# Side-chain edits at the interface between a minibinder and GrlR

The target is GrlR from Xanthomonadaceae, annotated as a negative regulator of type III secretion. The binding site lies across several of its β-strands and an adjoining loop.

Target sequence: MKDGIYHVRFLSNRKGVGEGIAVFKEGSVNGGDSGYTYSRSKQGDGAGFTTKLTIKRWDPGSESVFGGLDQFELVFRGDATDARFSANGSIVGRSEATLVVEGRYLTPAL

Starting sequence of the 75-residue minibinder: QRSSRETAIAARTAALKEATWDQLLQMRTPRDRRRYLEGLLKRAEELGEAGDRFRRFLRDQLANVREAEEFERQQ

Co-folded model of the target and the binder:
Amino acid sequence: MKDGIYHVRFLSNRKGVGEGIAVFKEGSVNGGDSGYTYSRSKQGDGAGFTTKLTIKRWDPGSESVFGGLDQFELVFRGDATDARFSANGSIVGRSEATLVVEGRYLTPAL
Amino acid sequence: QRSSRETAIAARTAALKEATWDQLLQMRTPRDRRRYLEGLLKRAEELGEAGDRFRRFLRDQLANVREAEEFERQQ
Repeated sequence: MKDGIYHVRFLSNRKGVGEGIAVFKEGSVNGGDSGYTYSRSKQGDGAGFTTKLTIKRWDPGSESVFGGLDQFELVFRGDATDARFSANGSIVGRSEATLVVEGRYLTPAL
Repeated sequence: QRSSRETAIAARTAALKEATWDQLLQMRTPRDRRRYLEGLLKRAEELGEAGDRFRRFLRDQLANVREAEEFERQQ
């Protein structure tokens, strides 16, 4: 999966569907949507992956696809091509709260 | 030839997934999403074996939507 800015779309088994932006660069992930930031520190490369992502509310009135949590971690496992990825994830410590996510490349990351 | 056919199947699968996400994002309730996905999965049978990955995608979304609908009913 190449570094870049990705459009992400996701659907949970709880509150619904959402979309956002994720920037992949040199093993790090940074991004967000209308209510939450996403972050992951630098990690190694791979075609198949497991990753952990910190999700943090920035807009006090927003709810995530899992409801009104202020901060949580998601763990994902999935597959990627050069310009697309798909993954399944759950809230760390609450494996019954699940999420599917699809990402597509938009533009290079500077 | 196999590489070209596999590329065409992958491209079609990606396009179908894109259209599906666009529709799901416009819907407001798990019930509407479930109805849409059930109908789409039925129509996706026409794709035969070339549609295996797309049908798997639909089933995964449908499982999540059904759980979301159940969760909503318990609120």

Binder helix 1 faces a charged patch formed by target Arg9, Glu19, Arg84, Glu102 and Arg104. Helix 2 touches target Val17, and helix 3 runs past target Leu11 to the loop bearing Asn13 and Arg14.

All structures, and all gains, losses and ties in binding, are computed rather than measured. Each mutant carries script-chosen edits to the working design, meaning the best binder up to that point, and replaces it only if predicted to improve on it.

## Helix 1 against the strands

The L25V edit brings a large decline in predicted affinity from the starting design. Binder Leu25 rests against target Arg9, Val17, Gly18 and Glu19, whereas the valine mutant cannot be placed reliably on the target. The shorter, β-branched side chain may reach this surface poorly and be less comfortable in a helix.

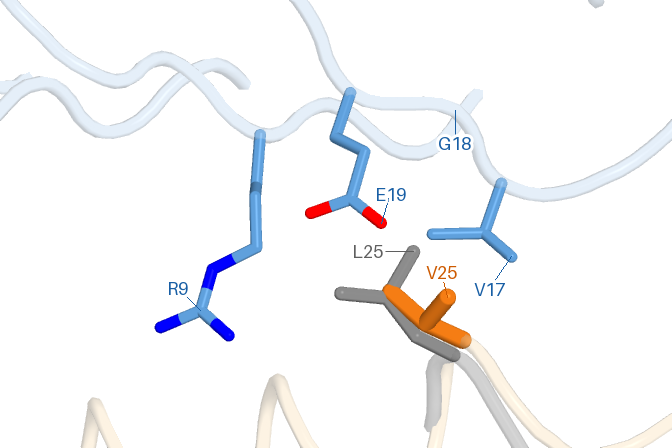
The L25V edit beside target Arg9, Val17, Gly18 and Glu19, with the old side chain in gray, the new one in orange and target residues in blue. Only one of the repeated predictions is pictured each time, with dashes for its possible hydrogen bonds; the text counts only contacts that most of the models share.

Following L25M, predicted binding is essentially unaltered, and leucine stays. Binder Met25 covers the same target residues, although binder Trp21 loses its contact with target Val17. A long, flexible nonpolar side chain appears to be an adequate substitute here.

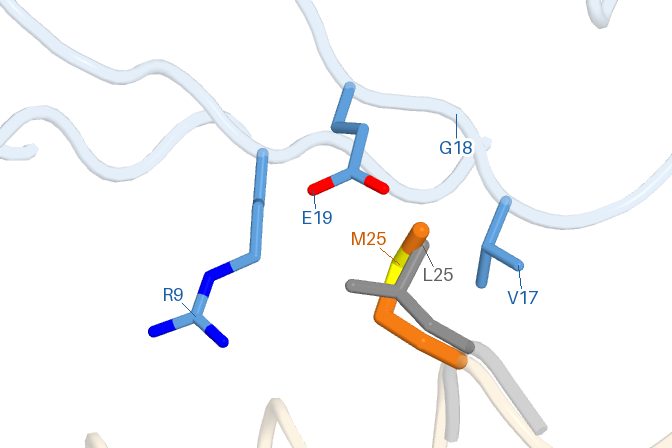
The L25M edit with target Arg9, Val17, Gly18 and Glu19.

The mutant combining K17M, E18P, L25K and F71M is modelled as much the weaker binder. In the working design, binder Lys17 pairs with target Glu102, binder Glu18 with target Arg9, Arg84 and Arg104, and binder Phe71 lies against target Arg14. The mutant has no dependable bound structure. Proline probably disturbs helix 1 while removing its acidic anchor, but the edits cannot be judged separately.

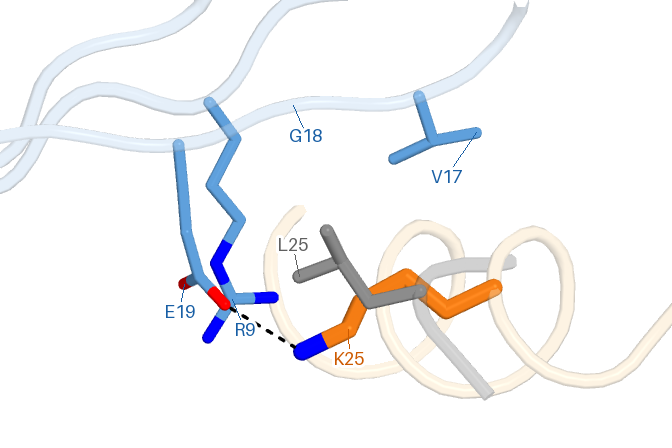
The L25K edit with target Arg9, Val17, Gly18 and Glu19.

After L24I, the computed affinity is about the same, and the edit is not kept. Either side chain only grazes target Leu11 and Val17, which may explain the tolerance. Binder Leu25 loses contact with target Arg9 at no evident cost.

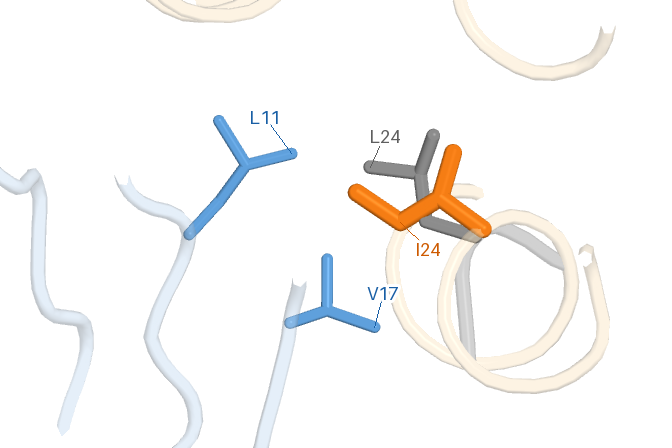
The L24I edit near target Leu11 and Val17.

## The charged patch and the neighbouring strand surface

Predicted affinity following E18R and R33A decreases sharply relative to the working design. The edits remove binder Glu18, which bridges to the target arginines, and binder Arg33, the helix 2 contact with target Val17. No convincing complex results. Repulsion between the new arginine and the basic patch is plausible, although R33A may contribute.

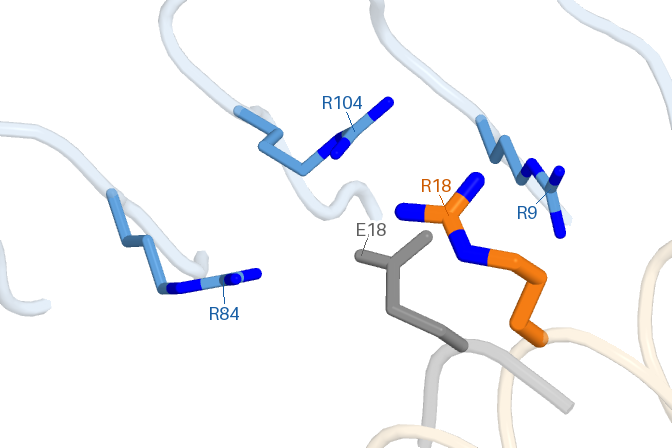
The E18R edit with target Arg9, Arg84 and Arg104.

For K17Y, L24I, N64K and V65M together, the prediction is a steep decline, with no well-defined binding mode. Beforehand, binder Lys17 pairs with target Glu102, binder Asn64 hydrogen-bonds to target Thr98, and binder Asn64 and Val65 both meet target Leu11. Since L24I alone is neutral, the lost charge pair or the longer helix 3 side chains are likelier causes.

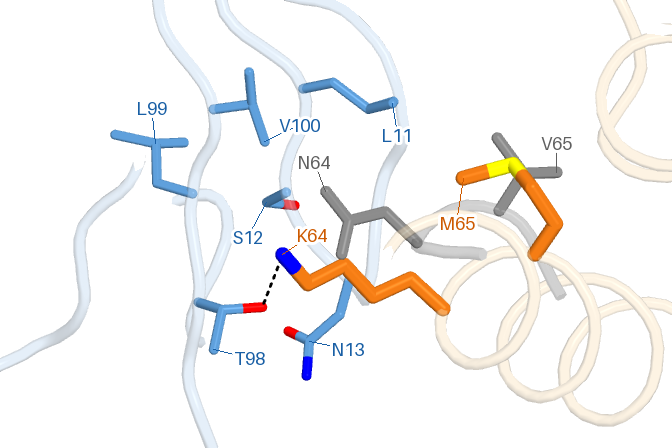
The N64K and V65M edits with target Leu11, Asn13, Thr98 and Val100.

Following A14M and E18R, modelled binding is greatly reduced, and the binder's placement becomes uncertain. Binder Ala14 only brushes target Arg84, whereas binder Glu18 engages the arginine cluster directly. This second loss involving E18R fits charge repulsion, though neither mutant isolates that edit.

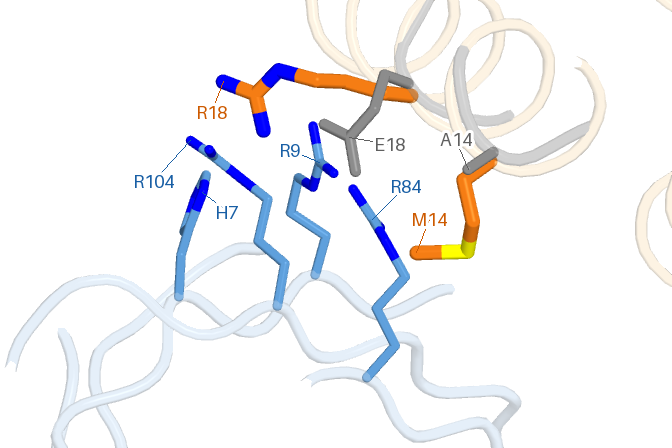
The E18R and A14M edits, laid onto the earlier design's pose, with target His7, Arg9, Arg84 and Arg104.

## Around target Arg9

The L25Q mutant is predicted to be the stronger binder and becomes the working design. Where leucine offers only packing, binder Gln25 hydrogen-bonds to target Arg9 and Glu19 while still touching Val17. Binder Asn64 also gains contact with target Ser12. An amide both donates and accepts hydrogen bonds, which probably suits a site flanked by opposite charges.

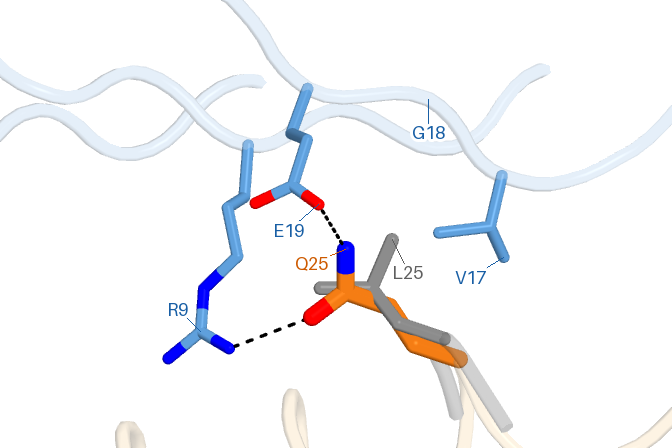
The L25Q edit with target Arg9, Val17, Gly18 and Glu19.

After D22R, the expected affinity is far lower. Binder Asp22 forms a salt bridge with target Arg9, but the arginine replacing it finds no lasting partner. The bridge from binder Glu18 to target Arg84 and the hydrogen bond from binder Gln25 to target Arg9 also disappear, suggesting that one charge reversal unsettles the surrounding polar network.

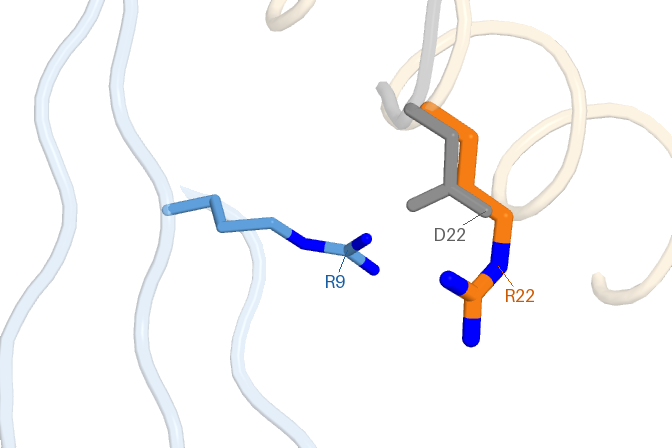
The D22R edit beside target Arg9.

Computed affinity following E18D and F71Y increases, and both edits are carried forward. Binder Asp18 keeps the salt bridges to target Arg9, Arg84 and Arg104, without the backbone hydrogen bond to Arg9 seen with glutamate. Binder Tyr71 lies against target Arg14 as phenylalanine does. These contacts neither explain the gain nor assign it to one edit.

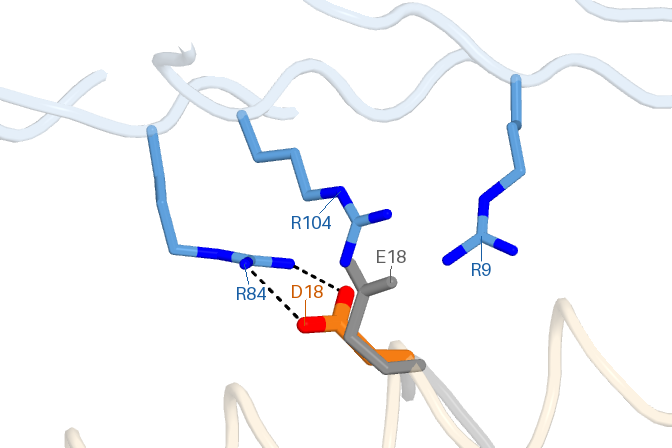
The E18D edit with target Arg9, Arg84 and Arg104.

## Helix 3 and the target loop

The combination of A14P, D18E, N64L and E67F gives a large predicted decline and no trustworthy docked structure. In the working design, binder Ala14 contacts target Arg84, while binder Asn64 and Glu67 hydrogen-bond to target Thr98 and Asn13, respectively. Nonpolar side chains cannot make those bonds, and proline may distort helix 1. Glutamate at binder position 18, already tolerated earlier, seems a less likely cause.

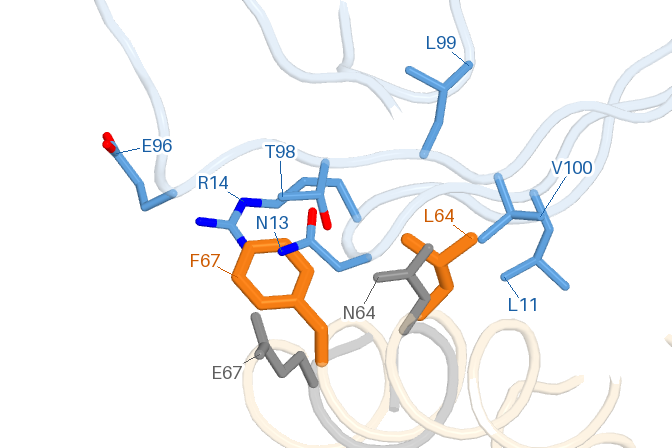
The N64L and E67F edits, laid onto the earlier design's pose, with target Leu11, Asn13, Arg14 and Thr98.

Following A68I, predicted binding is severely reduced. Binder Ala68 sits against target Asn13 and Arg14, close enough for a main-chain hydrogen bond with Asn13. The mutant adopts no reliable pose, probably because a bulky, branched side chain prevents this close approach.

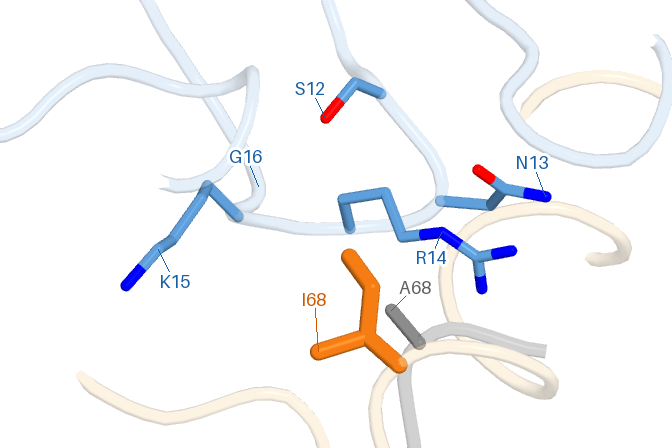
The A68I edit with target Ser12, Asn13, Arg14, Lys15 and Gly16.

The E67Q mutant is modelled as neither clearly stronger nor weaker and is set aside. Binder Gln67 preserves both the hydrogen bond and the packing with target Asn13, so the negative charge seems dispensable.

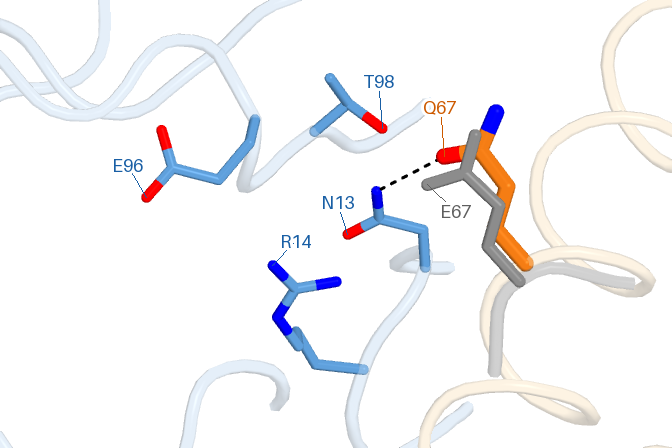
The E67Q edit with target Asn13, Arg14, Glu96 and Thr98.

After Q25M, D60Q, N64T and E67Q, the predicted affinity is higher, and all four edits enter the working design. Binder Gln60 hydrogen-bonds to target Asn88 and leans on Val100, both of which the shorter aspartate scarcely reaches. Binder Thr64 gives up the bond to target Thr98 and adds contact with Leu11. Binder Met25 trades hydrogen bonds for packing across target Arg9, Val17, Gly18 and Glu19, while binder Gln67 still holds target Asn13. Binder Ala68 loses its main-chain bond and its contact with target Arg14. The extra reach at position 60 may help, but its contribution is not isolated.

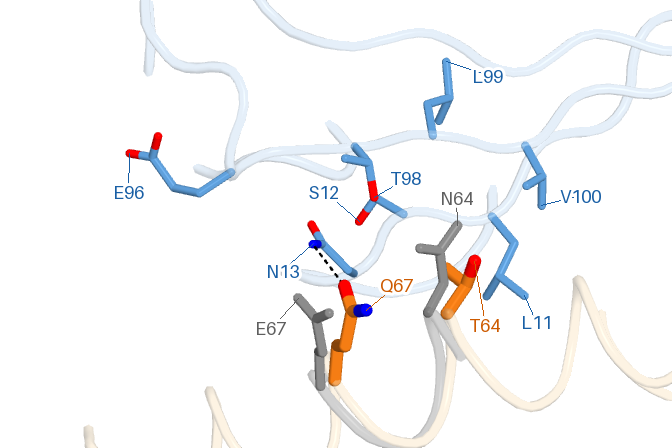
The N64T and E67Q edits with target Leu11, Ser12, Asn13 and Thr98.

## The centre of the site and its flanks

Modelled affinity following D18Q and W21K decreases greatly, leaving no credible bound arrangement. Binder Asp18 supplies charge to the target arginines, and binder Trp21 spreads over target Arg9, Phe10, Leu11 and Glu102. Neutralizing the acid and replacing the ring with a cation plausibly costs both attraction and packing.

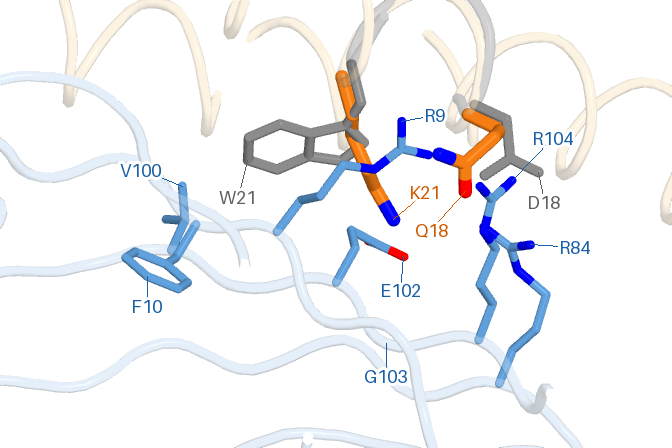
The W21K and D18Q edits, laid onto the earlier design's pose, with target Arg9, Phe10, Arg84, Glu102 and Arg104.

For D18V, V65F, Q67A and A68S, the computed result is a major decline, and the complex is poorly defined. The edits remove the acid facing the target arginines and the amide bonded to target Asn13. They also enlarge binder Val65 and Ala68, which abut target Leu11 and Asn13, respectively. Lost polar contacts and crowding could both contribute.

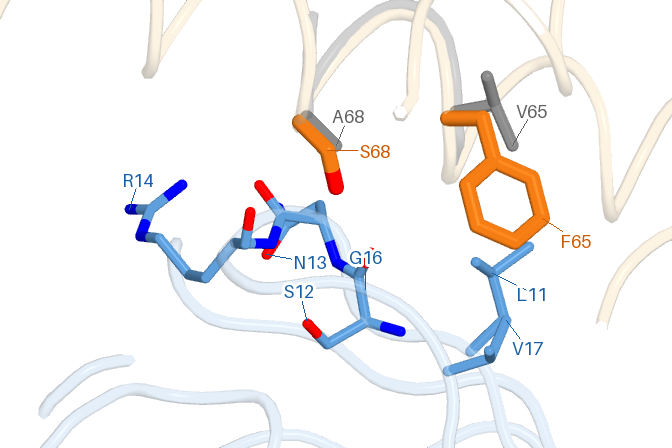
The A68S and V65F edits, laid onto the earlier design's pose, with target Leu11, Asn13, Arg14 and Val17.

Following L24P, M25R, Q61F and A68K, expected binding is much reduced, with no settled position on the target. Binder Leu24 and Gln61 make only marginal contacts beforehand, whereas binder Met25 and Ala68 fit directly against the target. A proline within helix 1, a positive charge beside target Arg9 and added bulk at target Asn13 are all possible causes.

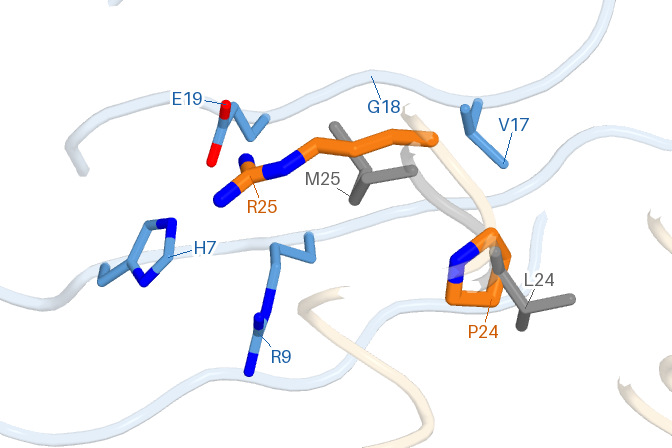
The M25R and L24P edits, laid onto the earlier design's pose, with target Arg9, Val17, Gly18 and Glu19.

The L24F mutant is predicted to be by far the weaker binder. Leucine only skims target Val17, while phenylalanine presses on target Arg9 and Leu11. Binder Trp21 leaves target Phe10 and picks up His7 and Arg104, and binder Phe57 gains target Ser86. Meanwhile, binder Asp18 loses its bridge to target Arg9, and binder Ala14 parts from target Arg84. The larger ring appears to shift helix 1, creating new contacts at the expense of more useful ones.

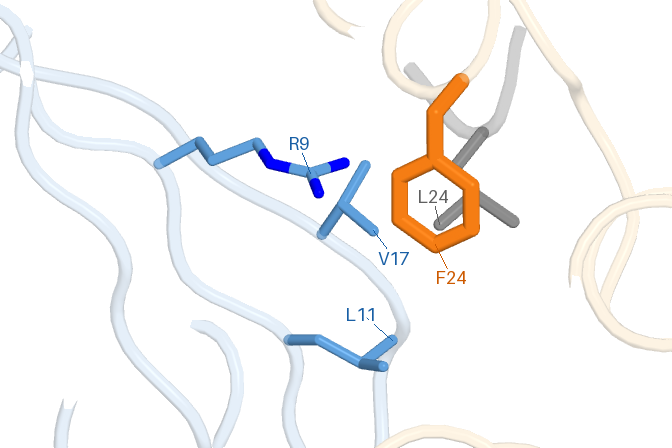
The L24F edit with target Arg9, Leu11 and Val17.

Predicted affinity following W21F, E46K, T64V and V65A is roughly maintained, and the working design stays unchanged. Binder Phe21 keeps the tryptophan's partners and adds target Val17, which binder Arg33 releases. Binder Val64 adds target Val100, binder Ala65 hardly reaches target Leu11, and binder Asp18 gains a backbone hydrogen bond to target Arg9. Binder position 46 has no persistent target contact with either charge. Small gains and losses may cancel.

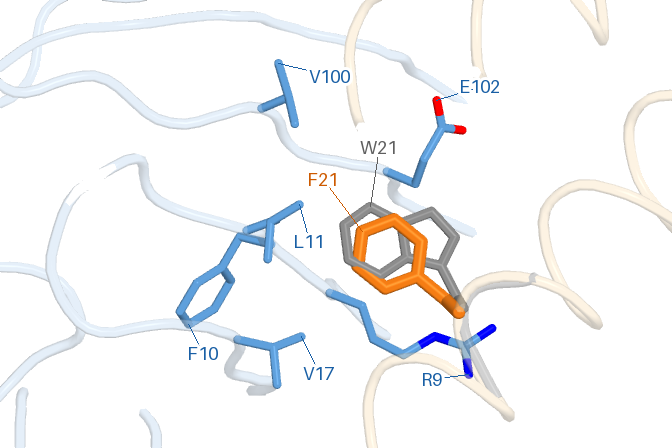
The W21F edit with target Arg9, Phe10, Leu11, Val17 and Glu102.

## The whole interface

The best design overall carries E18D, L25M, D60Q, N64T, E67Q and F71Y relative to the start. It is predicted to bind far more strongly than the starting design, and its interface is modelled with confidence.

Final sequence: QRSSRETAIAARTAALKDATWDQLMQMRTPRDRRRYLEGLLKRAEELGEAGDRFRRFLRQQLATVRQAEEYERQQ

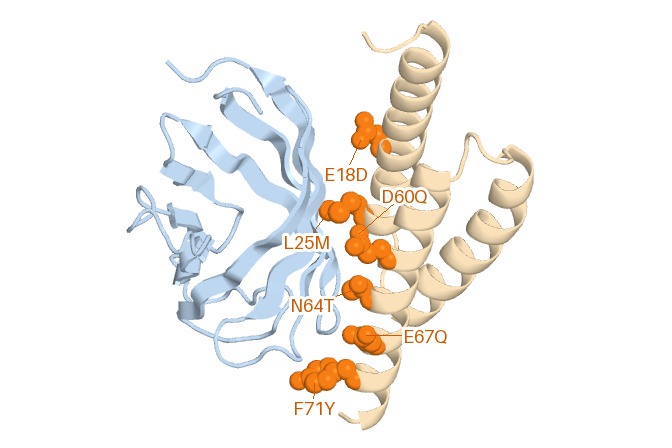
The final complex, with the target in pale blue, the binder in pale orange and side chains that differ from the start as orange spheres.

On binder helix 1, the predictions favor acids facing the target arginines: Asp18 toward the cluster and Asp22 toward target Arg9. Binder Lys17 complements target Glu102, though it is never edited alone. Binder position 21 suits an aromatic ring over target Arg9, Phe10 and Leu11, with phenylalanine tolerated in one combination. Position 25 suits an uncharged side chain with more reach than valine, either packing, as leucine and methionine do, or hydrogen-bonding, as glutamine does.

On binder helix 3, the favored design places Gln60 within reach of target Asn88 and compact residues at positions 64 and 65 over target Leu11. It has a hydrogen-bonding side chain at 67 and a small alanine at 68 against target Asn13, and an aromatic residue at 71 against target Arg14. Several of these preferences rest on combined edits.

The predictions argue against positive charge facing the target arginines, valine at binder position 25, phenylalanine at 24 and bulk at 68. Prolines in helix 1 also look unfavorable, although each appears only alongside other edits.